Side-chain swaps in a minibinder against a YlbF family regulator

The target is a YlbF family regulator, with this sequence: MIVTEHLFAIEDQTECLISALLESDAVQNYKETKKAMYASAEVAQLQKAFLEAKSAFERVEAYGIHAPDFREKQRALRKAKRALDLNEIVANYRFAETNVQTLLDTIGLKIAQLISEDIKVDAGNPFFERGKKHSGCGGSCHAS

The starting minibinder has this sequence: QPPEIHVIRFRPKDEDGDGPRFLLTRAVLDGKILYLRLRLVSDDEDEDEVEEEDERRVRALAQ

Predicted starting complex, target first:
């Protein structure tokens, strides 16, 4: 049962790494920004406006551009999302999420390297996947 | 034989719900791990929906 032992070891290693991650500045900032976001009445109002615009767009989405107000509702949804995303408190929270996910991607790669090179790791940060063999993309510089 | 898909949910002990929600998704076939994903579940995401999405990705990649 070598495979069963590896699965238990992976779970133990993951729990240890997550415990250390939970004490990191990245996770502390995630918790602080999340708390600030939920305490903000301004953010709550922006979230409500976004959800209303999303619901309005979803009612016409099936008809596509053939619906007479499709583009109006699409623009309203994009505007509401931009207003929410540009809010400083929301932006701080979203940035903190990305930082935590980057650490999780690093942990996933380290776990895979400890077990086998053949394991496919699906990273949550799209830039993380792109950077893995980035030095090879600069072929004209002959850096590799 | 299709791979076995294991999803493990990690949560901090913090009961006030401020902590991160993590998912570890693995696909195992013939005793080997083929696929690994460790992700943060955003507050506006439903863990069940995220788990279903990860399972679809794993099945597509294992085919």
């Amino acid at each position: 049962m070598i495979v069963t032992e590896h699965l238990f070891a992976i779970e133990d290693q993951t729990e240890c790494l997550i415990s250390a991650l939970l004490e990191s500045d990245a996770v502390q900032n995630y918790k602080e920004t999340k708390k600030a976001m939920y305490a903000s009445a301004e953010v709550a109002q922006l979230q409500k406006a976004f959800l209303e615009a999303k619901s309005a767009f979803e009612r016409v989405e099936a008809y596509g551009i053939h619906a007479p107000d499709f583009r109006e509702k699409q623009r309203a949804l994009r505007k509401a999302k931009r207003a929410l995303d540009l809010n400083e408190i929301v932006a701080n929270y979203r940035f903190a999420e990305t930082n935590v996910q980057t650490l999780l991607d690093t942990i996933g790669l380290k776990i895979a390297q400890l077990i086998s090179e053949d394991i496919k790791v699906d990273a949550g940060n799209p830039f993380f996947e792109r950077g893995k063999k980035h030095s090879g993309c600069g072929g004209s510089c002959h850096a590799s | 034989q299709p791979p076995e898909i294991h999803v493990i949910r990690f949560r901090p002990k913090d009961e006030d719900g401020d902590g991160p929600r993590f998912l570890l998704t693995r696909a195992v076939l013939d005793g080997k791990i083929l696929y690994l994903r460790l992700r943060l579940v955003s507050d506006d995401e439903d863990e069940d929906e995220v788990e279903e999405e990860d399972e679809r990705r794993v099945r597509a990649l294992a085919q």

All structures and binding outcomes here are computed predictions, with no experiment behind them.

Were the binder to take on the swap of aspartate 43 to proline, the predicted result would be an improvement in binding. In its loop, Asp43 makes a salt bridge with target Lys34 and a hydrogen bond to target Tyr38. Proline gives up both bonds but still rests against those residues and also reaches target Tyr93. Nonpolar contact with the tyrosines seems to be worth more than the polar bonds, and a stiffer loop may help. Pro43 is carried forward.

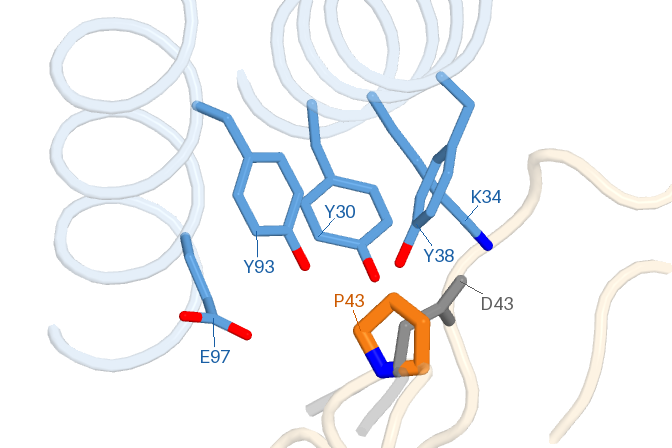
Aspartate 43 to proline, with the old side chain in gray, the new one in orange, and target residues including Lys34, Tyr38 and Tyr93 in blue. Throughout, dashed lines are the polar contacts of just the one model drawn; the description keeps to bonds found in a majority of the models.

Leucine 40 to phenylalanine in the binder: likely a poorer binder than the running best. Both side chains, on the third strand, lie against target Tyr30, Glu97 and Val100, and the backbone hydrogen bond to target Gln101 persists. The contacts do not explain the loss, though a rigid ring may fit this space less comfortably. Leu40 stays.

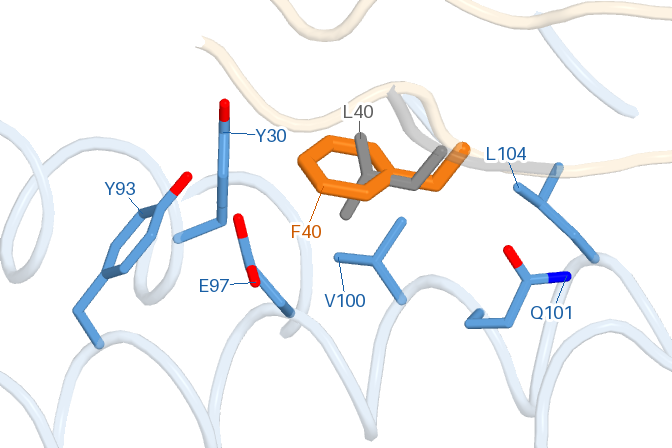
Leucine 40 to phenylalanine, with target Tyr30, Glu97, Val100 and Gln101.

The tyrosine 35 to lysine variant of the binder is predicted to keep its affinity. Tyr35, on the third strand, leans on target Asp122 and hydrogen bonds to it. Lysine loses that bond but touches both Lys120 and Asp122 of the target, while binder Leu36 and Arg37 pick up contacts along the same target loop. These changes appear to cancel, and the running best keeps Tyr35.

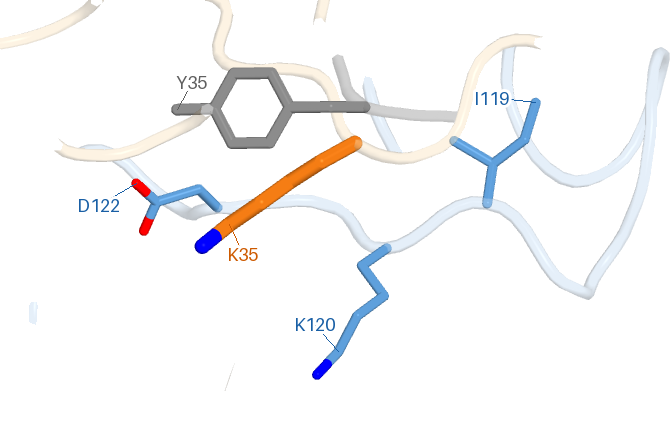
Tyrosine 35 to lysine, with target Ile119, Lys120 and Asp122.

Were the binder to swap arginine 37 to leucine, we would expect a loss of binding. Arg37, also on the third strand, sits against target Asp122. Leucine keeps that contact and adds target Ala123, so lost packing is not the explanation. My inference is that a positive side chain suits this acidic neighbour better than a hydrophobic one. Arg37 is retained.

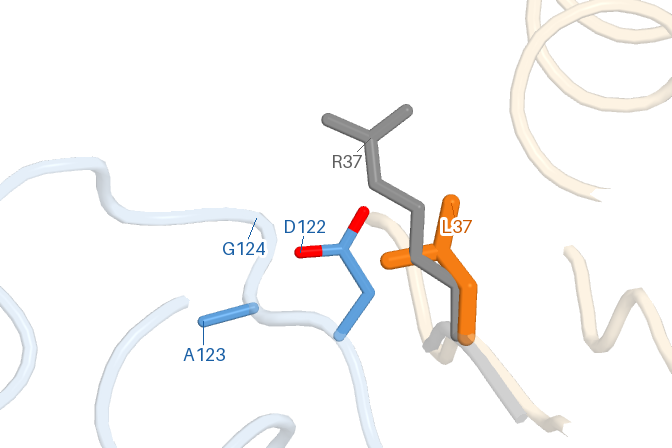
Arginine 37 to leucine, with target Asp122, Ala123 and Gly124.

Leucine 34 to threonine gives what is likely a better binder than the running best. This third-strand position holds target Lys120 through a main-chain hydrogen bond with either side chain. The differences lie elsewhere: binder Arg26 now meets target Leu7, and binder Arg37 hydrogen bonds to the backbone of target Asp122. Threonine favors strand conformations and may steady the pairing, which would make its benefit indirect. Thr34 joins Pro43 in the running best.

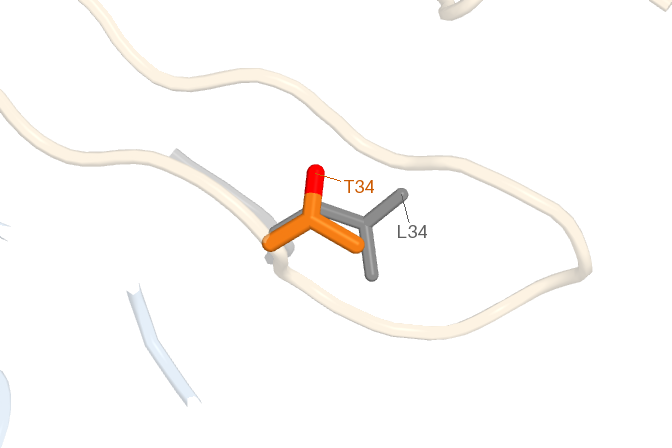
Leucine 34 to threonine, with no target residue near enough to be drawn.

The glutamine 63 to glutamate variant keeps its modelled affinity. This is the binder's last residue, and neither side chain makes a lasting contact with the target, so the added charge presumably has little to act on. Gln63 stays.

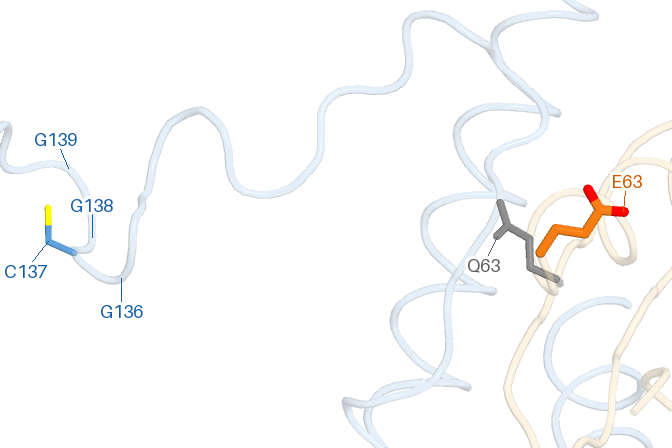
Glutamine 63 to glutamate, with target Gly136, Cys137, Gly138 and Gly139.

Were the binder to take on leucine 40 to methionine, the computed result would be essentially no change in binding. Methionine preserves the contacts with target Tyr30, Glu97, Val100 and Gln101. Elsewhere a salt bridge forms between binder Asp16 and target Lys31, while binder Arg26 loses its bridge to target Glu11 and binder Pro43 slips off target Tyr38 and Tyr93. A flexible chain seems to stand in for leucine where phenylalanine's ring does not, but the swap is not kept.

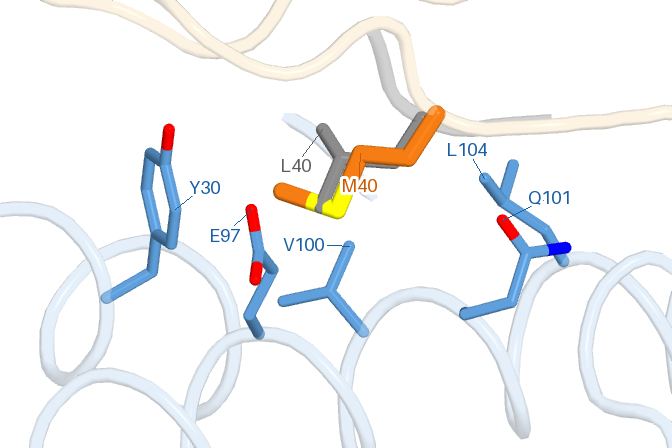
Leucine 40 to methionine, with target Tyr30, Glu97, Val100 and Gln101.

Leucine 36 to aspartate in the binder: likely a far poorer binder than the running best. From the third strand, Leu36 settles its side chain onto Gly108 and Ile111 of a target helix, while its backbone pairs with that of target Lys120 and Asp122. Aspartate only grazes Ile111, and the pairing disappears. Its binder neighbours let go too: Ile33 leaves target Ile119, and Thr34 and Tyr35 lose their hydrogen bonds to the target. The cost of burying a charge on a nonpolar patch probably peels this stretch away. Leu36 remains.

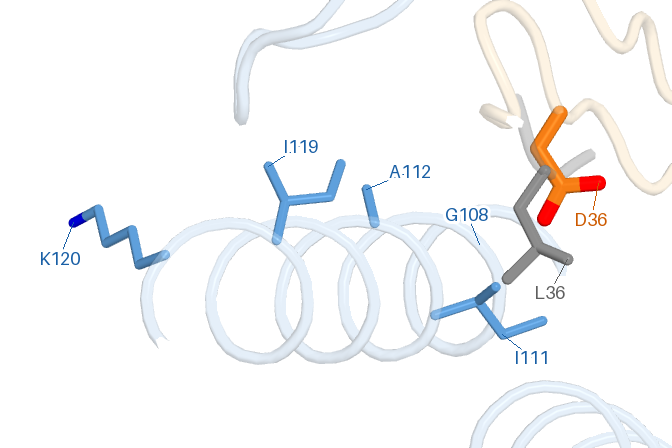
Leucine 36 to aspartate, with target Gly108, Ile111, Ile119 and Lys120.

The leucine 61 to isoleucine variant is expected to keep its affinity. From the binder's helix, either isomer touches target Lys120, a contact that seems indifferent to where the side chain branches. The running best keeps Leu61.

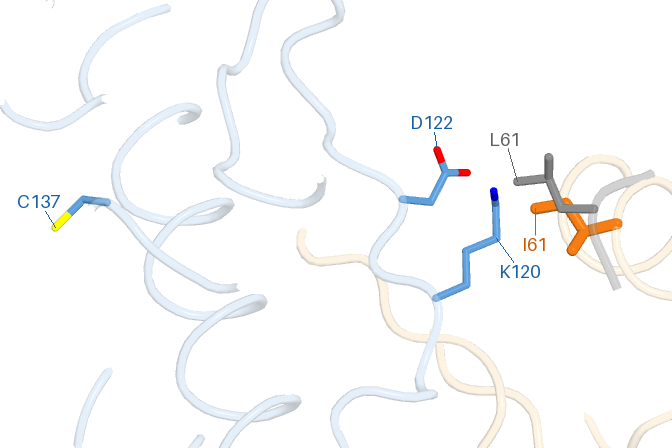
Leucine 61 to isoleucine, with target Lys120, Asp122 and Cys137.

Were the binder to swap leucine 36 to threonine, the predicted result would be a loss of binding. Threonine maintains the backbone pairing with target Lys120 and Asp122 and touches target Val121, but it no longer reaches Gly108 and Ile111 on the target helix. Binder Phe10 and Arg26 also lose contact with target Thr14 and Leu7, respectively. The drop is milder than with aspartate, which suggests that both the pairing and leucine's hydrophobic reach matter. Leu36 stays.

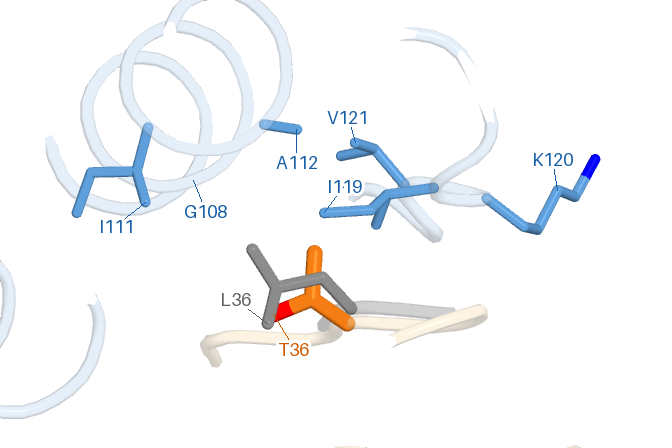
Leucine 36 to threonine, with target Gly108, Ile111, Lys120 and Val121.

Glutamine 63 to asparagine leaves the binder likely on par with the running best. The shorter amide, like the original, finds no stable partner on the target. A new contact between binder Leu38 and target Thr14 brings no evident benefit, and Gln63 is retained.

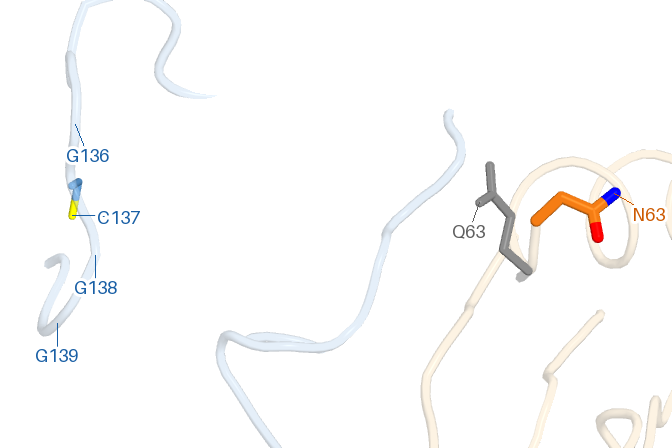
Glutamine 63 to asparagine, with target Gly136 through Gly139.

The phenylalanine 22 to tyrosine variant loses predicted affinity. Phe22 projects from the binder's second strand into a hydrophobic patch formed by target Ile18, Leu21, Leu22, Val100 and Leu104. Tyrosine holds on to only Leu21 and Leu104, and binder Pro20 comes away from target Leu22. The hydroxyl probably finds no partner among these side chains and displaces the ring. Phe22 stays.

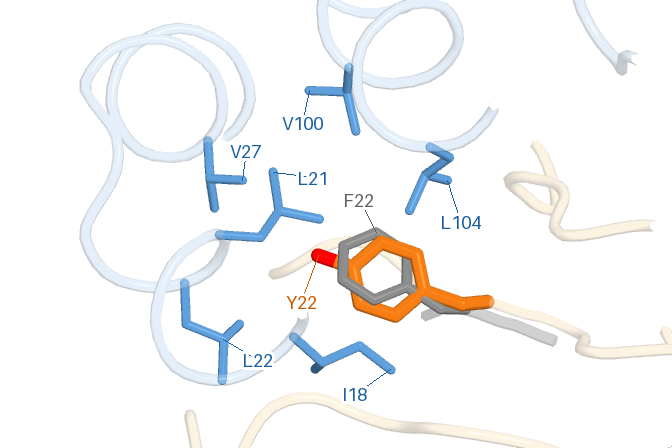
Phenylalanine 22 to tyrosine, with target Ile18, Leu21, Leu22, Val100 and Leu104.

Were the binder to take on proline 12 to valine, modelled binding would weaken. Either residue touches target Leu22 from the loop after the first strand, so the contacts offer no explanation. Proline may be holding the loop in a useful shape, and it remains in the running best.

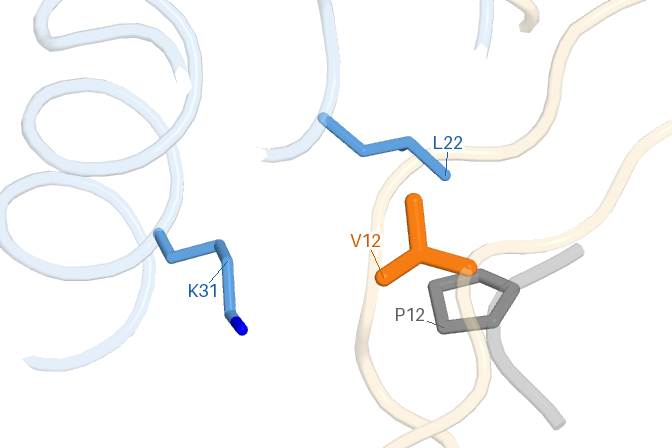
Proline 12 to valine, with target Leu22 and Lys31.

Tyrosine 35 to glutamate in the binder: likely a poorer binder than the running best. Glutamate gives up tyrosine's hydrogen bond and packing with target Asp122 and lies against target Lys120 instead. Binder Leu36 also trades target Ile111 for Val121. Lysine loses the same hydrogen bond without penalty, so I suspect the trouble is a negative charge close to Asp122. Tyr35 is kept.

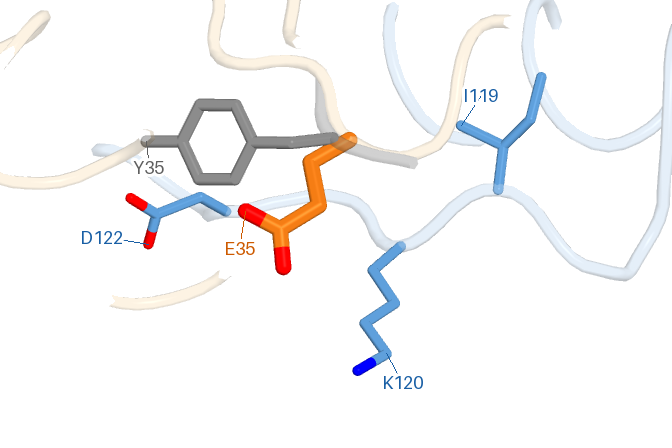
Tyrosine 35 to glutamate, with target Ile119, Lys120 and Asp122.

The serine 42 to asparagine variant keeps its computed affinity. Ser42, in a binder loop, hydrogen bonds to target Glu97, whereas asparagine merely brushes it. That bond apparently contributes little, and the running best continues with Ser42.

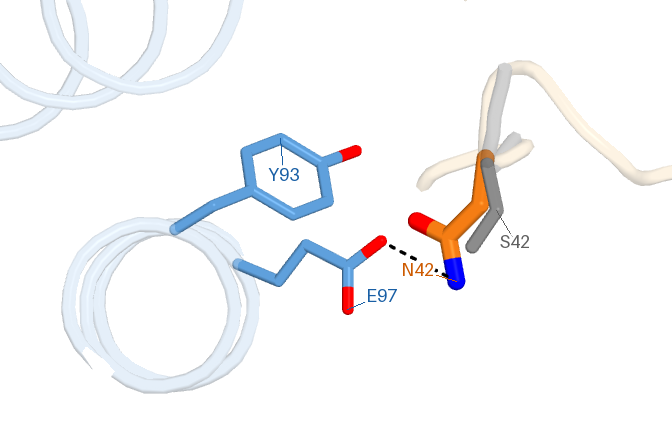
Serine 42 to asparagine, with target Tyr93 and Glu97.

Were the binder to swap glycine 31 to phenylalanine, the predicted result would be a large loss of binding. Gly31 sits in the turn between the second and third strands, just skimming target Met1 and Val3. The variant cannot be placed reliably on the target, so there are no new contacts to read. The ring may collide with the start of the target chain, or the turn may need backbone angles that suit glycine. Gly31 stays.

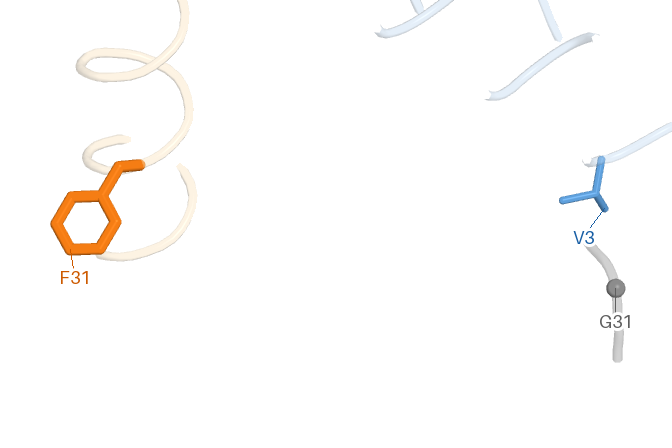
Glycine 31 to phenylalanine, laid onto the earlier design's pose, with target Val3.

Glycine 31 to methionine gives what is likely a far poorer binder than the running best. Again the light touch on target Met1 and Val3 gives way to a complex with no trustworthy arrangement. A flexible chain fares like the ring, which points to bulk or the loss of glycine's backbone freedom, although these trials cannot separate the two. Gly31 is retained.

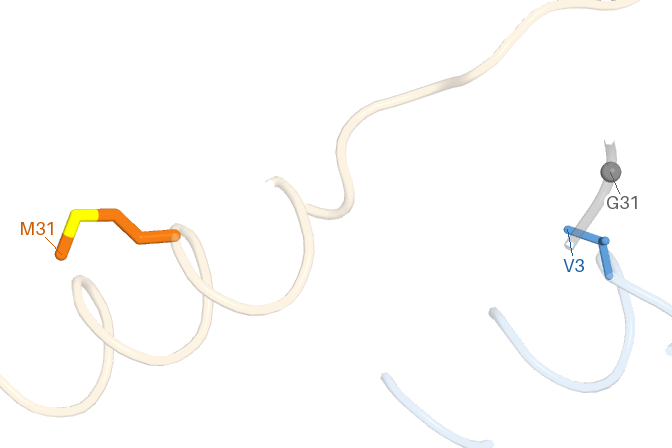
Glycine 31 to methionine, laid onto the earlier design's pose, with target Val3.

The proline 20 to phenylalanine variant gains predicted affinity. Pro20, in the loop before the second strand, covers target Leu22, Val27 and Tyr30. Phenylalanine keeps these and extends to target Leu21 and Val100. Among other shifts, the backbone of binder Gly19 gains a hydrogen bond to target Lys34, while binder Leu40 leaves target Tyr30 and binder Arg26 loses its salt bridge with target Glu11. Filling the hydrophobic patch more completely seems to outweigh the losses. Phe20 is carried forward.

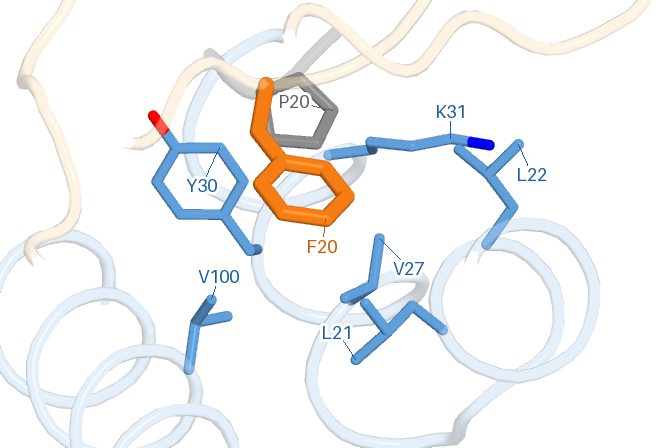
Proline 20 to phenylalanine, with target Leu21, Leu22, Val27, Tyr30 and Val100.

Were the binder to take on aspartate 14 to isoleucine, we would expect a loss of binding. Asp14 forms a salt bridge from its loop to target Lys31, which isoleucine hardly reaches. Binder Pro12 also loses target Ile18, and binder Gly19 its bond to target Lys34. New packing elsewhere does not compensate, perhaps because the charge pair positions the whole loop. Asp14 stays.

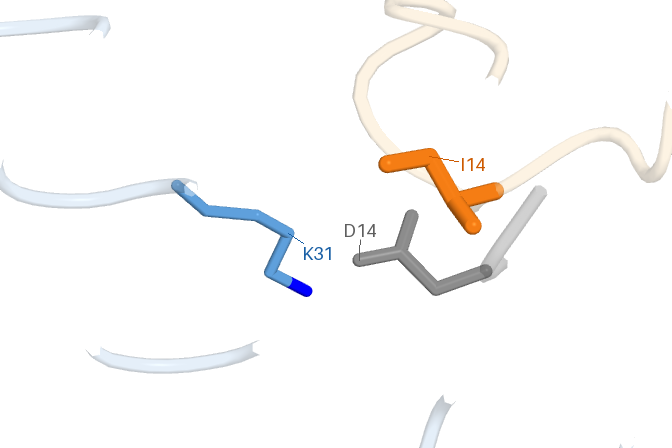
Aspartate 14 to isoleucine, with target Lys31.

The best design overall combines aspartate 43 to proline, leucine 34 to threonine and proline 20 to phenylalanine. It is predicted to bind far better than the start, and its interface is modelled with confidence. Its sequence is: QPPEIHVIRFRPKDEDGDGFRFLLTRAVLDGKITYLRLRLVSPDEDEDEVEEEDERRVRALAQ

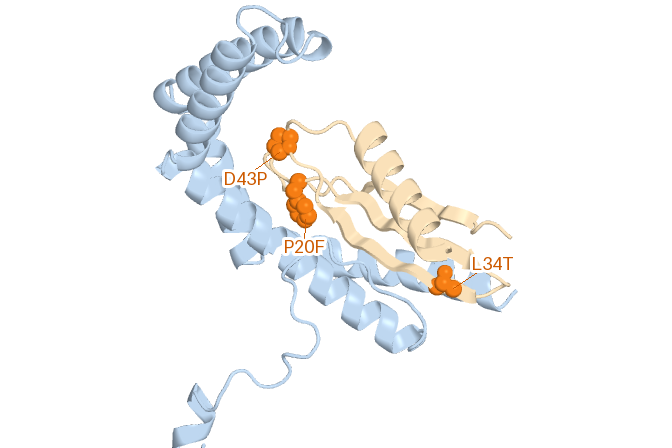
The whole final complex, with the target in pale blue, the binder in pale orange, and the changed side chains Phe20, Thr34 and Pro43 as orange spheres.

The predictions favor a binder that covers the target's helices with nonpolar side chains and pairs a strand with the target loop at Lys120 and Asp122. Phenylalanines at binder positions 20 and 22 suit the patch around target Ile18, Leu21, Leu22, Val100 and Leu104. Binder Leu36 serves both purposes, reaching target Ile111 while its backbone joins that of Thr34 in the pairing. Binder position 40 accepts leucine or methionine.

Around this core, the predictions favor a binder with arginine at 37 and tyrosine or lysine at 35 beside target Asp122, aspartate at 14 facing target Lys31, prolines at 12 and 43, and glycine at 31. Binder positions 42, 61 and 63 tolerate the conservative swaps tried. The changes to avoid, on these predictions, are a short polar or charged residue at 36, a hydroxyl on the ring at 22, an aromatic ring at 40, an acid at 35, hydrophobic replacements for the charges at 14 and 37, and a bulky side chain in the turn at 31.